Client: What stands out at this site on the target, a phage protein?

Consultant: An isoleucine on a strand, flanked by a helix and by proline-bearing loops. Several side chains of the starting nanobody converge on it.

Client: Here is the target: MSTPKTFRKKPVEIQAMRLVGDNGRIHAVYKWVEENTQGSFDPMAAQIPASGVSIDPATGYMLIATLEGVMQAKPGDWIIRGVQGEFYPCKPDIFEATYDEVSA

And the starting nanobody: QVKLEESGGGLVQAGGSLRLSCAASGRIDSNFIMGWFRQTPGKERELVAAIILFIDKTHYADSVKGRFTISRDNAKSTVYLQMNSLKPEDTAVYYCAAIRFFGEPNYWGPGTQVTVSS

Consultant: That isoleucine is target I55, counting sequentially along each chain rather than by an antibody scheme. All structures and binding outcomes here are computed, not measured.

Client: Would I99V in the binder's CDR3 count as affinity-maturing?

Consultant: No, predicted affinity stays flat. Valine rests against target T59 as isoleucine does, so the extra carbon seems dispensable. The starting design remains the incumbent, the best so far.

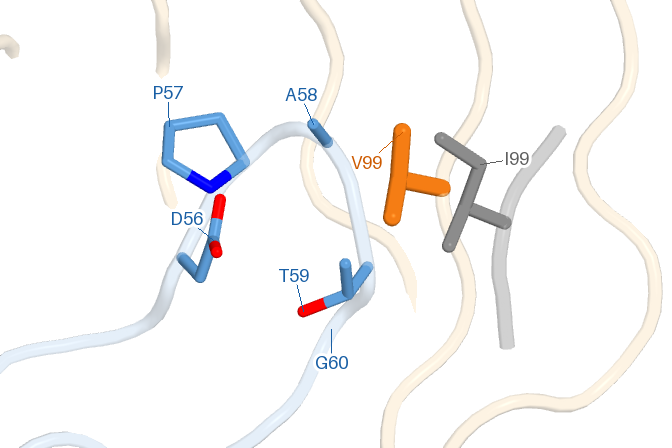
I99V beside target D56 through G60, with the old side chain gray, the new one orange and target residues blue. In every panel, a dashed line is a polar contact in that particular model; some don't hold up in repeat predictions, and the text doesn't count them.

Client: If G103K in CDR3 were the only difference, would binding remain the same?

Consultant: Yes, about the same in the prediction. Glycine only grazes target T59 and Y61, and lysine finds no lasting partner. We keep glycine.

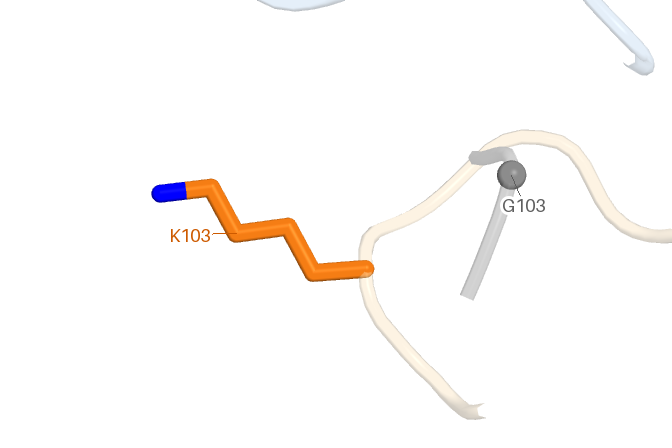
G103K, with the old binder laid onto the new pose and no target residue near enough to draw.

Client: How would F54S in CDR2 change the interaction?

Consultant: It is predicted to weaken it. Phenylalanine lies against target H27, Y30 and I55, a surface that small, polar serine probably cannot cover. The serine design has no reliable pose, so its contacts are unknown. F54 stays.

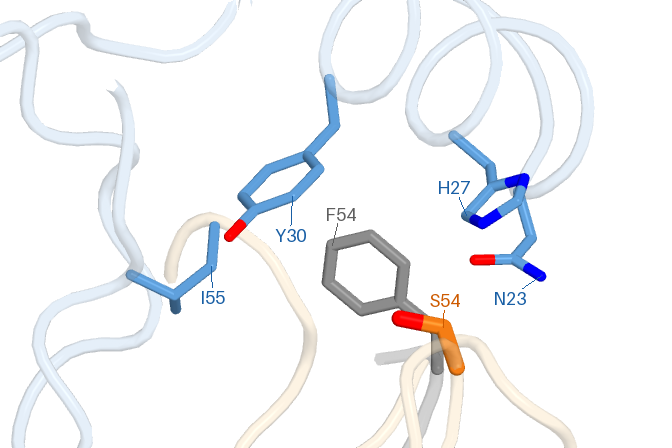
F54S with target N23, H27, Y30 and I55.

Client: Suppose someone swaps in F101L in CDR3. Is that an upgrade?

Consultant: Yes, a predicted upgrade. Phenylalanine touches target I26 and I55, while leucine keeps only I55. Next door, binder F102 now meets target M62 and makes a backbone-to-backbone hydrogen bond with G60, so the smaller side chain may let the loop settle better. This design becomes the incumbent.

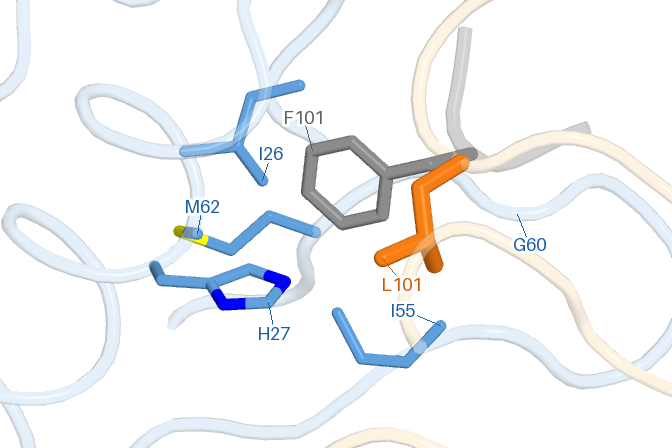
F101L among target I26, H27, I55, G60 and M62.

Client: Characterise the outcome of F102W, also in CDR3.

Consultant: Improved binding, as modelled. Phenylalanine contacts target L19, I26, G60, Y61, M62 and P75. Tryptophan keeps I26, M62 and the G60 backbone bond, reaches I55, and hydrogen-bonds to N23. Its large ring offers both nonpolar surface and an NH donor, which plausibly outweighs binder N31 ceasing to pack on N23 and binder F54 leaving Y30. The incumbent now carries F101L+F102W.

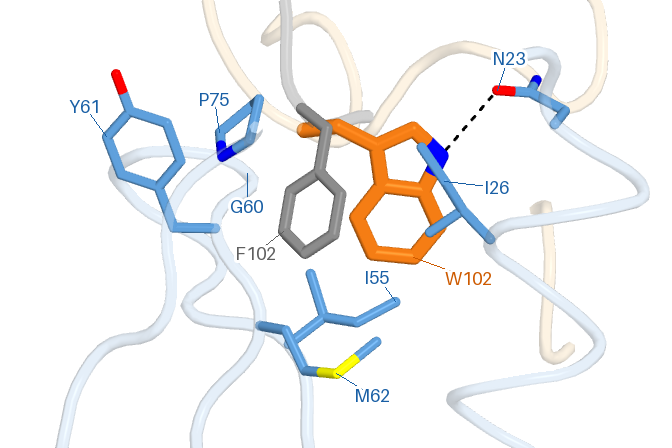
F102W with target N23, I26, I55, G60, Y61, M62 and P75.

Client: Judge K57Y in CDR2: does binding drop?

Consultant: Yes, predicted binding drops sharply. Lysine merely brushes target S40, whereas tyrosine lies against D42 and P43 and hydrogen-bonds to D42. However, binder H59 loses its own bond to D42, and framework L47 leaves target M44. The ring may displace its neighbours, and a positive charge near the aspartate disappears. K57 stays.

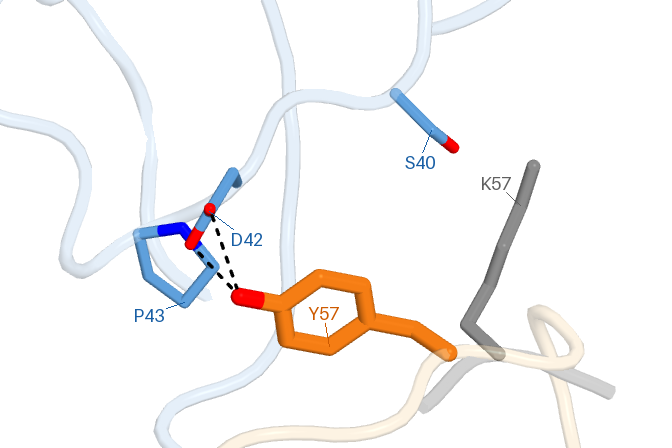
K57Y near target S40, D42 and P43.

Client: Would I52F in CDR2 mature affinity?

Consultant: No, it erodes computed affinity. Isoleucine sits on target I55, and phenylalanine spreads to P43 and P57 as well, but binder W102 loses its hydrogen bond to N23. The extra bulk may shift how the nanobody sits, so we keep I52.

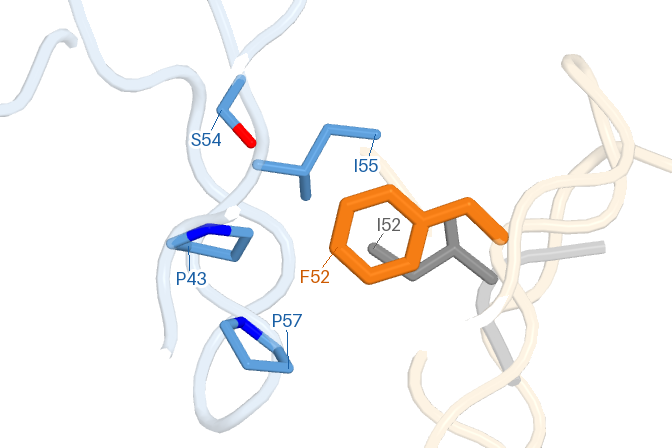
I52F with target P43, S54, I55 and P57.

Client: With G103F in CDR3 as the only difference from the incumbent, would binding hold?

Consultant: No, it is predicted to fall a long way. Glycine skims target T59, G60 and Y61, and phenylalanine makes no stable contact. Binder W102 loses both its N23 bond and its I55 contact. Since lysine is tolerated here in the starting design, the trouble may be a bulky ring beside the tryptophan, more than the loss of glycine itself. G103 stays.

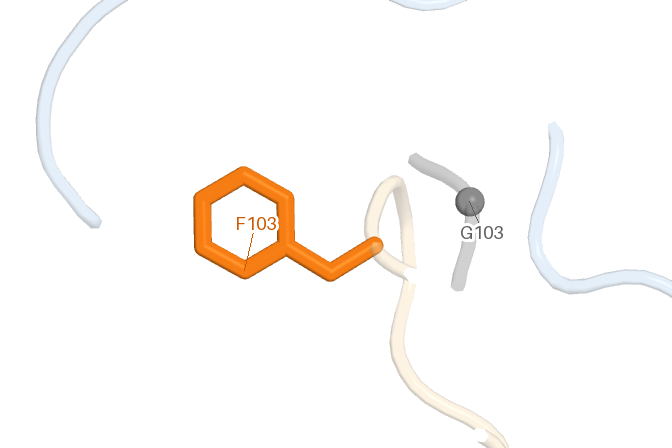
G103F, with the old binder overlaid on the new pose and no target residue within drawing range.

Client: What would F54Q in CDR2 do to the interaction?

Consultant: Weaken it, by prediction. Glutamine touches target H27 as phenylalanine does and adds a hydrogen bond to it, while binder W102's bond to N23 gives way to simple contact. A flexible amide seems a poor trade for a flat ring against this helix. The incumbent stands.

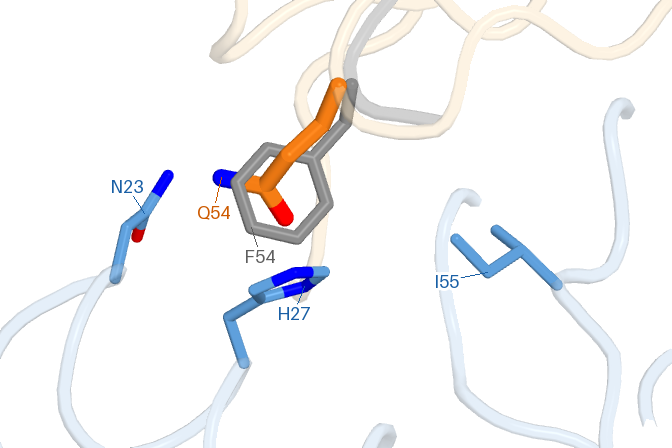
F54Q beside target N23, H27 and I55.

Client: Is swapping in L101I in CDR3 an upgrade?

Consultant: No, a predicted downgrade. Leucine nestles against target I55, but isoleucine only brushes it, along with N23, G60 and Y61. Binder W102 also comes off I55 and M62. The two isomers are the same size, so branching next to the backbone probably gives the wrong shape. L101 stays.

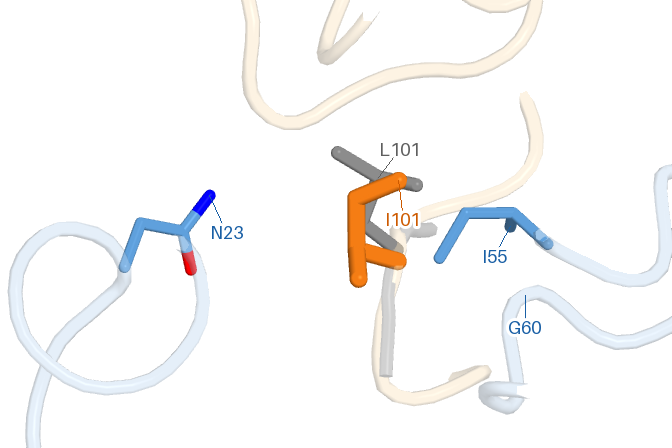
L101I with target N23, I55 and G60.

Client: How would you characterise A50S in CDR2?

Consultant: Impaired binding, in the model. Alanine and serine both make only glancing contact with target P57, though binder H59 loses its bond to D42. A hydroxyl may be unwelcome beside a nonpolar proline, but the contacts give no clear explanation. We keep alanine.

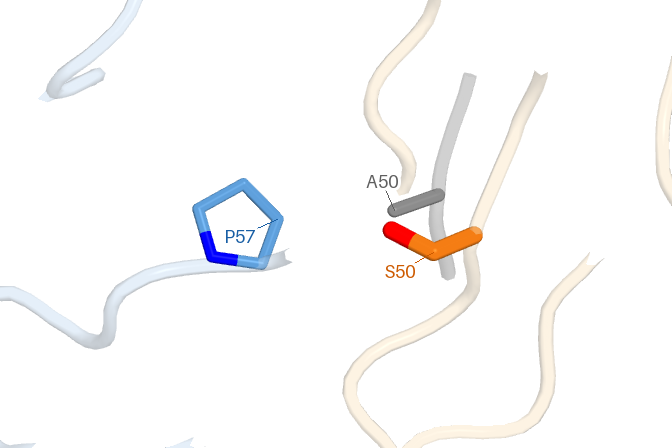
A50S next to target P57.

Client: Does binding drop with L101T in CDR3?

Consultant: Yes, steeply, according to the prediction. Leucine's contact with target I55 dwindles to a light touch on I55 and G60. Threonine branches early like isoleucine and is also smaller and polar, which likely suits this greasy spot even less. The incumbent is unchanged.

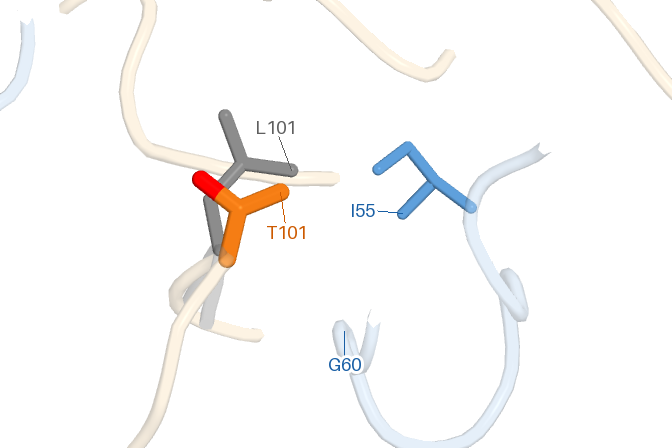
L101T near target I55 and G60.

Client: Is F54N in CDR2 an affinity-maturing substitution?

Consultant: No, predicted affinity declines. Asparagine gives up phenylalanine's contact with target H27 and hydrogen-bonds to the backbone of N23. Binder W102 loses its N23 bond and I55 contact, and framework F37 leaves target A58. As with glutamine, a new hydrogen bond apparently cannot replace the ring. F54 stays.

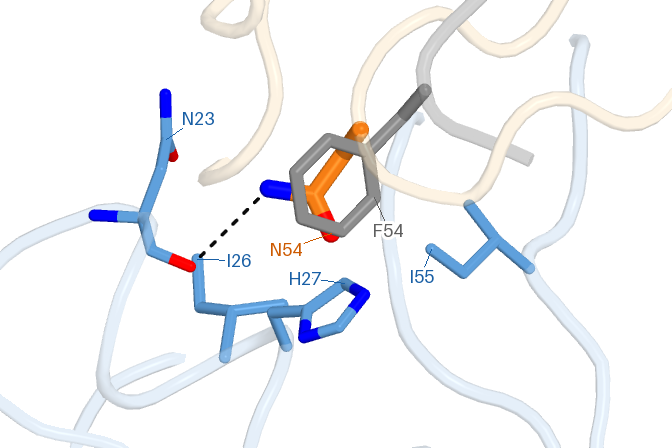
F54N with target N23, I26, H27 and I55.

Client: If only L101P in CDR3 differed, would binding be the same?

Consultant: No, it is expected to decrease greatly. Proline meets target G60 instead of I55. Binder N31 and W102 both lose hydrogen bonds to N23, and W102 leaves I55 too. Proline's short reach and constrained backbone probably distort the loop, so leucine remains.

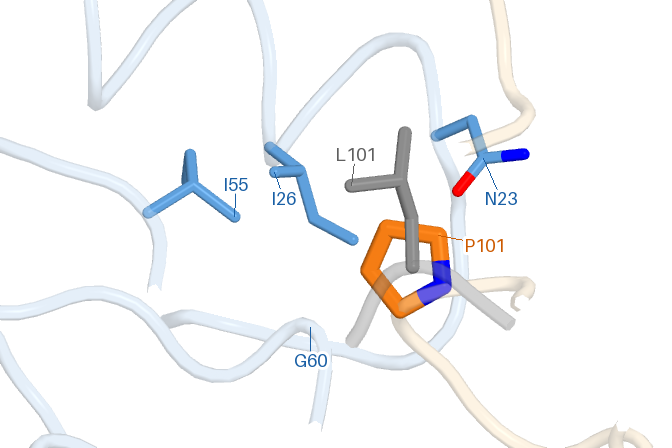
L101P with target N23, I26, I55 and G60.

Client: How would I52M in CDR2 alter the interaction?

Consultant: The prediction is that it weakens it. Methionine keeps isoleucine's contact with target I55 and adds P57, while binder F37 loses target A58. Like phenylalanine, it reaches farther without benefit, suggesting that a compact side chain fits best. I52 stays.

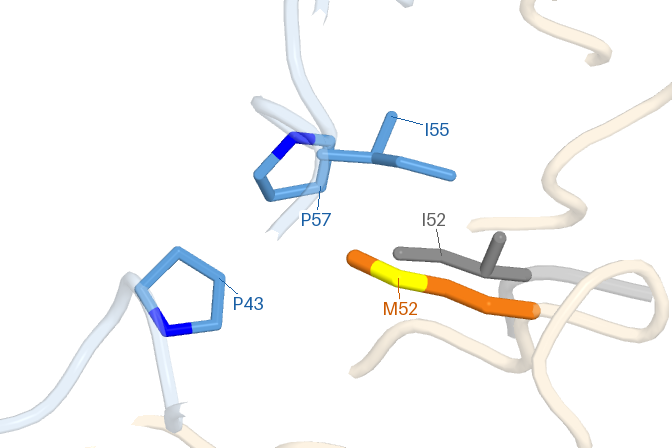
I52M beside target P43, I55 and P57.

Client: Suppose the binder's own I55, in CDR2, takes the substitution I55F. An upgrade?

Consultant: Yes, a computed upgrade. Isoleucine touches only target Y30, whereas phenylalanine spans target H27, Y30 and I55. Binder W102 also gains H27 and Y30, and binder E104 hydrogen-bonds to target Y61. The ring plausibly completes an aromatic cluster against the helix. This design becomes the incumbent.

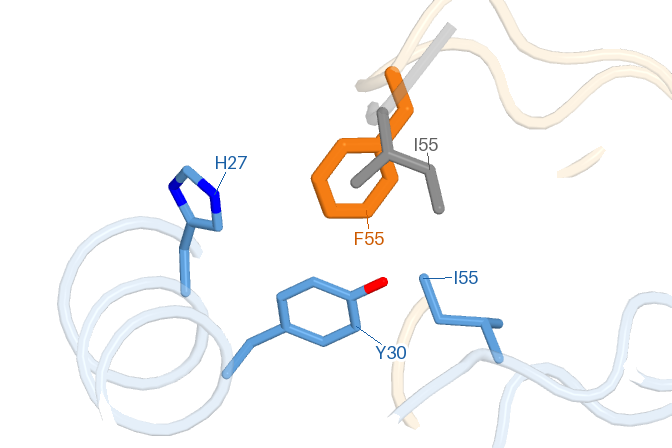
Binder I55F against target H27, Y30 and I55.

Client: Which design is best overall?

Consultant: I55F+F101L+F102W, which is predicted to bind far better than the start, with a confidently modelled interface.

Its sequence is: QVKLEESGGGLVQAGGSLRLSCAASGRIDSNFIMGWFRQTPGKERELVAAIILFFDKTHYADSVKGRFTISRDNAKSTVYLQMNSLKPEDTAVYYCAAIRLWGEPNYWGPGTQVTVSS

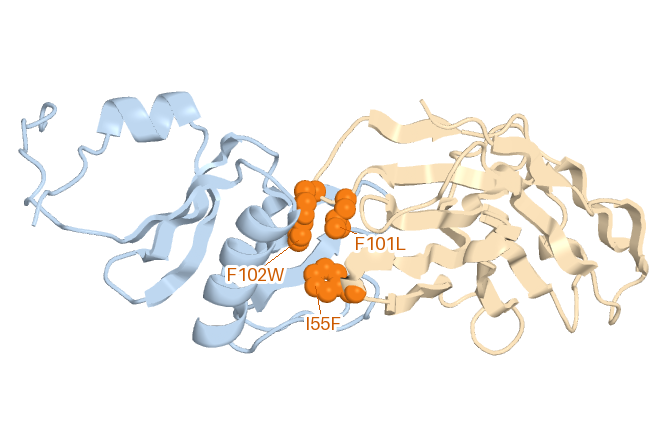
The whole final complex, with the target pale blue, the binder pale orange and the substituted side chains as orange spheres.

Client: So what does this target want from a binder?

Consultant: The predictions favor nonpolar cover over target I55 and the helix face bearing I26, H27 and Y30. On the binder, that means aromatic rings at 54 and 55, a compact isoleucine at 52, leucine at 101, and tryptophan at 102, which hydrogen-bonds to target N23 and pairs backbones with G60. Around that core, binder N31 and E104 bond to target N23 and Y61, while binder I33, F37, L47 and H59 cover the loops at target P43, M44, P57 and A58. Binder position 99 accepts isoleucine or valine.

The predictions disfavor polar replacements at binder 50 and 54, longer side chains at 52, early branching or proline at 101, and bulky rings at 57 and 103. An added contact or hydrogen bond tends not to pay when it unsettles the existing ones, especially those of W102.